# Designing an antibody Fv against a DUF721 domain-containing protein

Target sequence: MTSALDGVLARVEPKTPLARLQRVWPGVVGPVLTPHATPTAMSGDGVVTVTCDAAVWAQEMDLLAYELIDRLNAELGPGTVRELRCRATDSAAWARQRRPRRKTERK

Starting Fv: VH: QVQLQETGGGLVQPGASMKLSCKASGFSISNYYMYWVRQRPGQGLEWVAWIGKDGSYTDYNDKVKGRATITRDTSSNTAYLQMSSLTSEDTAVYYCARDDDSSSYWGQGTTVTVSS VL: DIVLTQTPLTLPVSPGQRATISCRASQSLNLVSLNLLQWYQQKPGQPPKLLVYWASNLQSGVPARFSGSGSGTDFTLTIHPVEPEDFATYFCQQIKEWPLTFGGGTKLEIK

A model of the two together, with the target as the first chain:
């Protein structure tokens, strides 16, 4: 059995398209969006699901999508990302506390 | 209570290296973005480096790229800034900070003086 | 890099008066609906203390006599009325892009 440390080190290498995207994400989206918008899935045809902790962040991502896609593809190769699909978890938690968000059930 | 404590400052000769430590208490550094910011004597503030909450993302001010390394050790809850080829332009108070969107926690700073 | 220019460099005021500090950015700090400009207070021998985030939101525990305003490239920190403990240096900071950058500071002095 490999040690837990060896297993962790093997998993930090970007083996998948999503992992490669996640590695470049903070530099592309900047210091404010990174903590609030996380790429959580990526389809084989370049559709990226971005999970945001509030509706305001999903809206910001949607309005910046073309620019962000261009920046991501400059890092990852042309045509790698085709679409960012941004989803908010819970807008109600934003109003009660200093921006913690509750998950919402997704349909 | 959140606290940050910088250590490792002092008098250093030009061309030497330094390693600064930022010990965190009251939170786990693995859950937050950590920053190093410096302030030259009588001058403004300058961002130096940051490290992401899972440790895999780092970036640096262009003035220190190639000679600076930000790291962390989650078992000791400590962030580090290592810099080489120091010059008098690196003389400053060095702060570490935790970013919390609507709040910011800073240490008291550690002073680095680079002189011949 | 986004350059932040603060004016004035030194602002002499009397306690009880209004102080107005300007920060001008070399590029818009607008991120759609947000203005990504912070204000800090720093007293000698102390680290900076956050006062205002996203241009106009007061940090918890900051007195209501502080207010921030502005959008795009032009931002203002207002202190009214100025109290004796407010004499300090004030910095703006942009958090829109890397590298994070700070204004040069405005020293609020007793007149």

Binder residues are marked HC (heavy chain) or LC (light chain) and numbered sequentially along each chain; unmarked residues are the target's. All structures and binding outcomes here are computed, not measured.

The site centers on target residues G30 to H36 and a helical face bearing W57, E60, L63 and L64. Each round mutates the best design so far, and only improvements are carried forward.

## The CDR3 loops and the light-chain face

Which binds more tightly, the HC D101N + LC L31M + LC W98F variant or the starting design? The starting design is predicted to. There, HC D101 hydrogen-bonds to H36, LC L31 rests against L33 and L64, and LC W98 covers G30 and P31. The variant cannot be placed reliably, and no single mutation can be blamed.

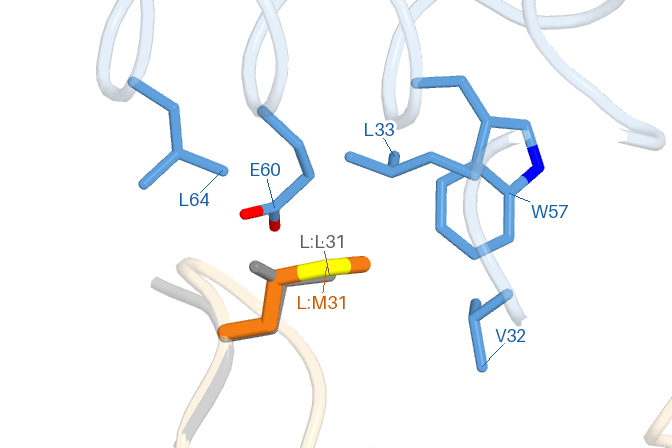
LC L31M overlaid on the earlier pose, with the old side chain gray, the new one orange, and target residues including L33 and L64 blue. The close-ups each come from a single predicted structure, whose polar contacts are dashed; only those that persist from model to model count as bonds in the text.

Does HC S102R hurt or help binding? Neither, in the prediction, so it is not kept. The binder shifts, but neither serine nor arginine holds a steady contact from this CDR-H3 position.

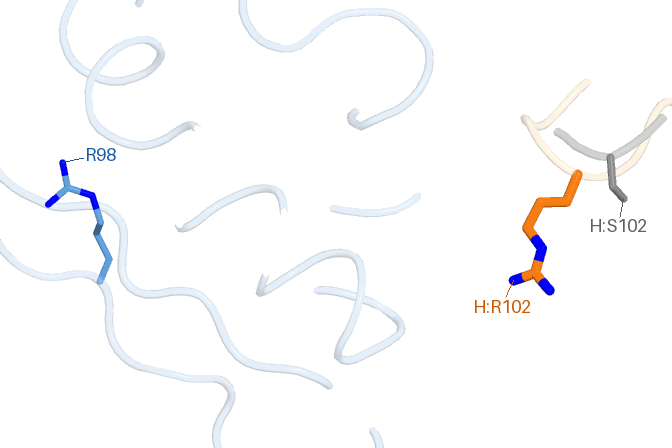
HC S102R with target R98.

What happens to affinity when LC Q59K is introduced? Predicted affinity holds steady, and the starting design stays. Although the pose moves, this CDR-L2 residue has no lasting target partner before or after, which may be why the added charge matters little.

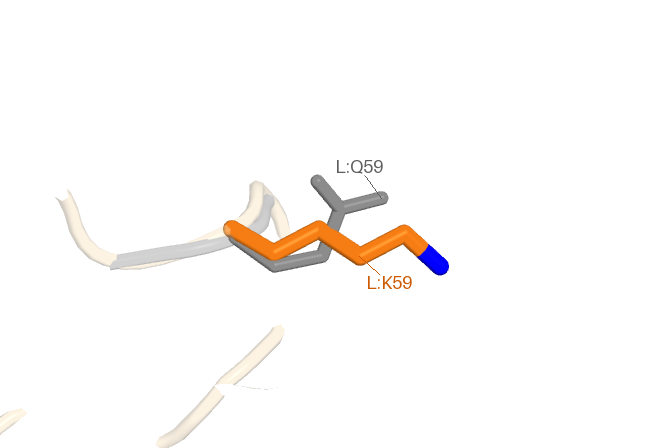
LC Q59K, with the old binder overlaid on the new pose.

How does binding shift, if at all, with LC V32M? It is predicted to shift downward. This CDR-L1 valine sits against E60 and L63, whereas the methionine variant finds no dependable pose. A longer, more flexible side chain may fit poorly against the helix.

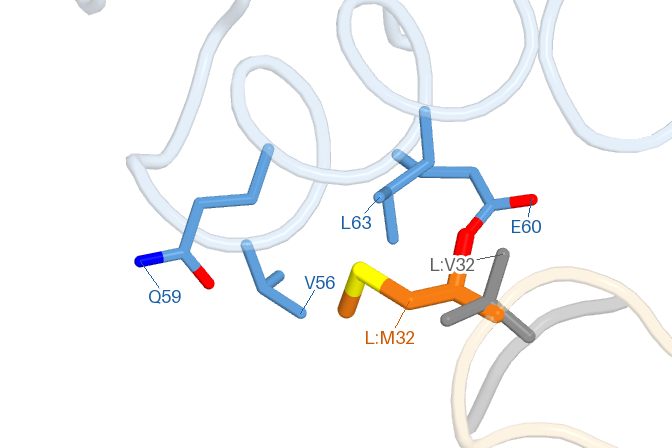
LC V32M with target V56, Q59, E60 and L63.

Does LC L31K + LC L36Y damage the interface? Yes, predicted binding suffers. The two leucines cover hydrophobic target residues, LC L31 meeting L33 and L64, and LC L36 meeting target V32. The variant's placement is uncertain; burying a charge, crowding in a ring, or both could be responsible.

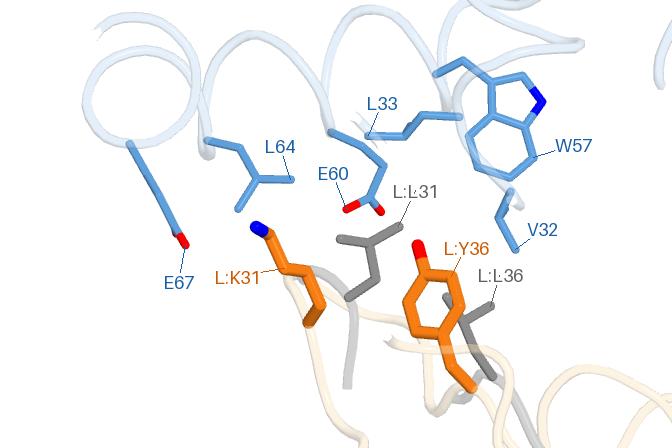
LC L31K + LC L36Y on the earlier pose, with target residues including V32, L33 and L64.

Does the LC K96L variant bind less or more avidly than the best design so far? Less avidly, by prediction. This CDR-L3 lysine only grazes P31, and the variant has no reliable pose, so the contacts do not explain the loss.

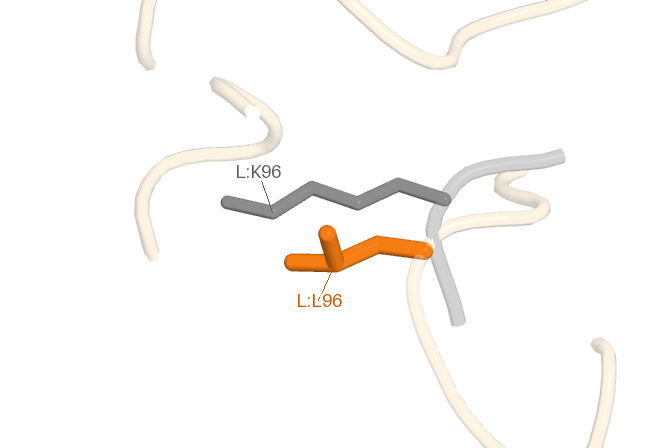
LC K96L, with no target residue near enough to draw.

Which binds more tightly, the LC L31H variant or the best design so far? The latter is predicted to. Leucine nestles against L33 and L64, while the histidine variant cannot be positioned with confidence. A polar ring probably suits this oily patch less well.

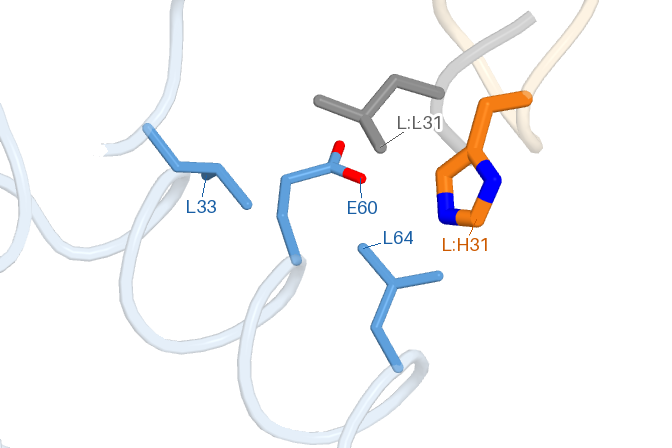
LC L31H on the earlier pose, with target L33, E60 and L64.

Does LC V32H + LC K96L hurt or help? It hurts predicted binding. The valine that meets E60 and L63 and the lysine that brushes P31 are both replaced, leaving the pose unresolved. Since LC K96L is unfavorable alone, this round says little about the histidine.

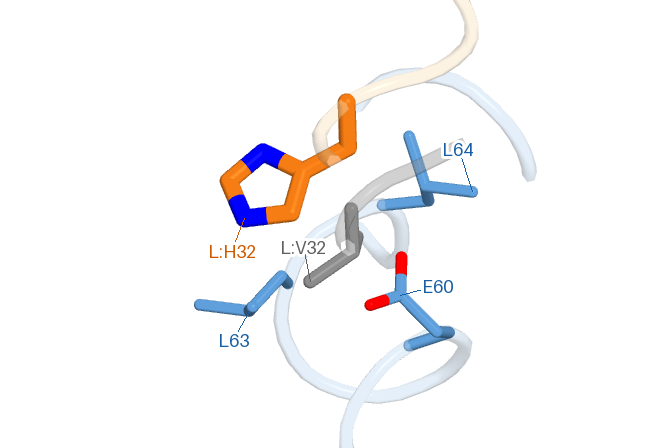
LC V32H with target E60, L63 and L64.

## CDR-H2 and CDR-H1

What happens to affinity with HC G52L? Predicted affinity rises, and the mutation is carried forward. Glycine makes no steady contact, whereas leucine reaches from CDR-H2 to touch P26 and T34 lightly. It may fill a gap, though such faint contacts are an incomplete explanation, especially as LC W54 loses its packing against W57.

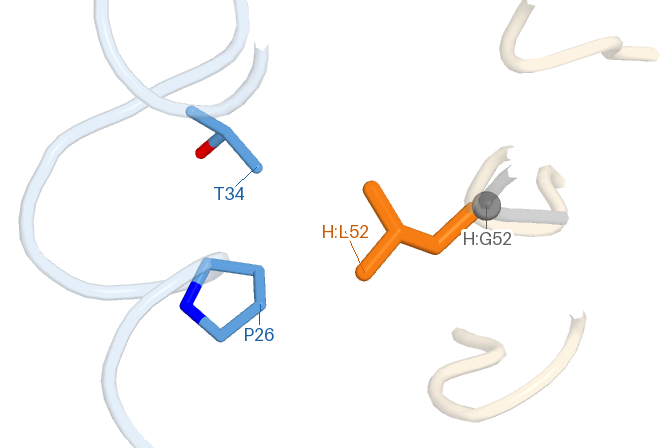
HC G52L with target P26 and T34, the old binder overlaid on the new pose.

How does binding shift, if at all, with HC K53H? Modelled binding shifts upward, so histidine joins HC L52 in the best design so far. Lysine skims P35, while histidine has no persistent partner at this stage. The binder repositions, but the local contacts do not account for the gain.

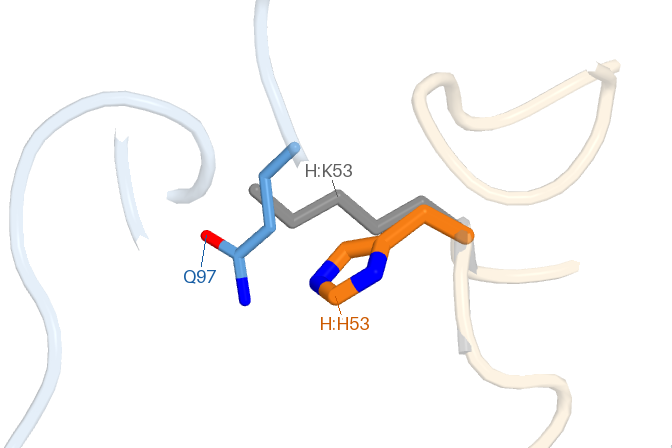
HC K53H with target Q97, the old binder overlaid on the new pose.

Does HC Y33F + HC T58R damage the interface? Yes, binding is expected to suffer. In CDR-H1, tyrosine lies against P31; phenylalanine, in a shifted pose, meets both P31 and P35. HC position 58 has no steady contact either way. The lost hydroxyl or the new charge could matter, but the contacts leave the cause open.

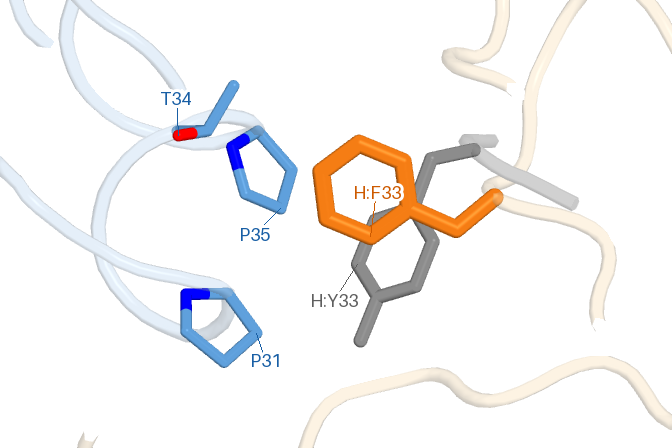
HC Y33F with target P31, T34 and P35.

## CDR-L1 and the heavy-chain loops

Does the LC L34Y + LC N35K variant bind less or more avidly? More avidly, by prediction, and both mutations are kept. Leucine contacts W57, while tyrosine spans W57 and E60. The LC S33 backbone also gains a hydrogen bond to E60, and LC L100 regains P31. LC position 35 has no steady partner before or after. The broader aromatic side chain plausibly helps, but neither mutation is tested alone.

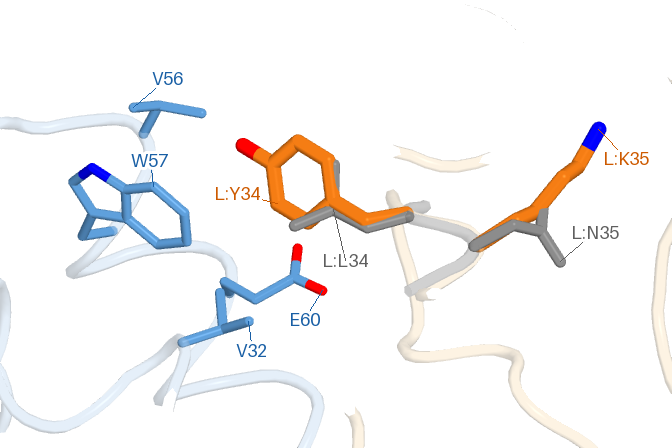
LC L34Y + LC N35K with target V32, V56, W57 and E60.

Which binds more tightly, the HC S30T + HC L52Q variant or the best design so far? The prediction favors the best design so far. HC position 30 makes no steady contact, and glutamine meets P26 as leucine does. However, the pose shifts: HC R72 picks up D6, while LC L100 leaves P31 and LC W54 loses a W57 contact it has since recovered. Those hydrophobic losses may outweigh the gain.

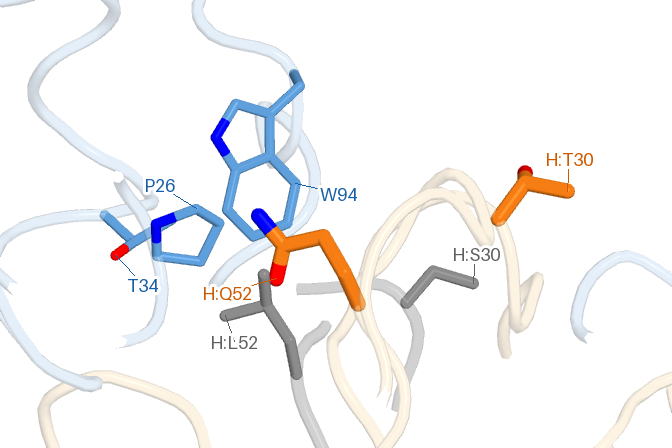
HC S30T + HC L52Q with target P26, T34 and W94.

Does LC L31D hurt or help? It hurts predicted binding severely. Leucine now lies among L33, E60 and L64, and the aspartate variant has no trustworthy pose. Aspartate likely both removes hydrophobic packing and sets a negative charge beside E60.

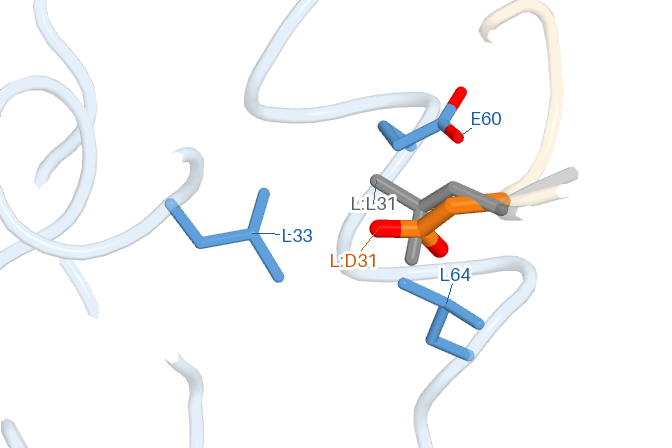
LC L31D on the earlier pose, with target L33, E60 and L64.

What happens to affinity with HC F27W + HC Y33D + LC I95T? Predicted affinity rises, and all three are kept. HC position 27 has no steady contact with either ring. HC Y33D trades packing against P31 for glancing contacts with P35 and R101, and LC I95T trades packing against target V32 for light touches there and on P31. As the binder shifts, HC W50 gains T34, and HC L52 settles against T34 and P35. Smaller side chains may let CDR-H2 approach, and aspartate may complement R101's charge, but the credit belongs to the set.

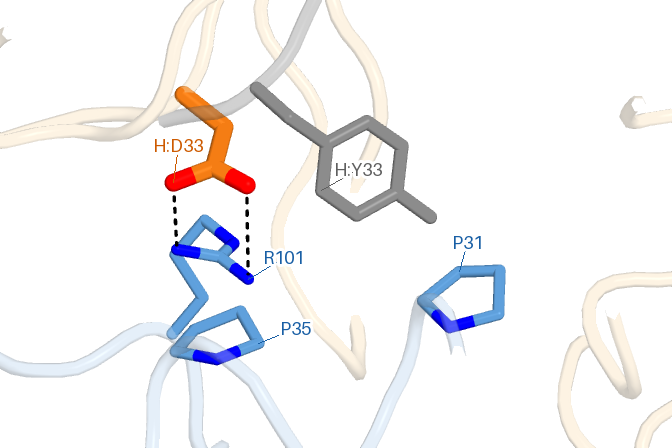
HC Y33D with target P31, P35 and R101.

## The whole interface

The overall best design carries HC F27W + HC Y33D + HC G52L + HC K53H + LC L34Y + LC N35K + LC I95T. Its interface is modelled with confidence, and it is predicted to bind far better than the start.

Final Fv: VH: QVQLQETGGGLVQPGASMKLSCKASGWSISNYDMYWVRQRPGQGLEWVAWILHDGSYTDYNDKVKGRATITRDTSSNTAYLQMSSLTSEDTAVYYCARDDDSSSYWGQGTTVTVSS VL: DIVLTQTPLTLPVSPGQRATISCRASQSLNLVSYKLLQWYQQKPGQPPKLLVYWASNLQSGVPARFSGSGSGTDFTLTIHPVEPEDFATYFCQQTKEWPLTFGGGTKLEIK

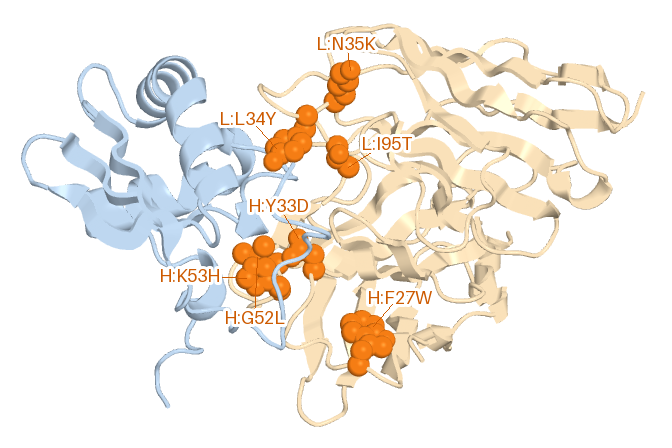
The final complex, with the target pale blue, the binder pale orange and the mutated side chains as orange spheres.

Against the target's W57 to L64 helix, the predictions favor a largely hydrophobic CDR-L1: leucine at LC 31, compact valine at LC 32, and tyrosine at LC 34 (tested only with LC K35). LC S33 hydrogen-bonds to E60, and LC W54 adds a ring against W57. Nearby, LC L36, LC W98 and LC L100 give target G30 to V32 a nonpolar cover.

Around P26, T34 and P35, they favor a well-filled CDR-H2, with leucine at HC 52 and aromatic HC W50 and HC Y57. In the final pose, HC H53 and HC Y57 hydrogen-bond to the backbones of P35 and Q22, respectively. Acidic CDR-H3 meets R101 and, through HC D101, hydrogen-bonds to H36.

The predictions argue against polar or charged residues at LC 31, above all aspartate, and against methionine at LC 32 or leucine at LC 96. Adding positive charge alone at HC 102 or LC 59, where there is no steady partner, brings no predicted benefit.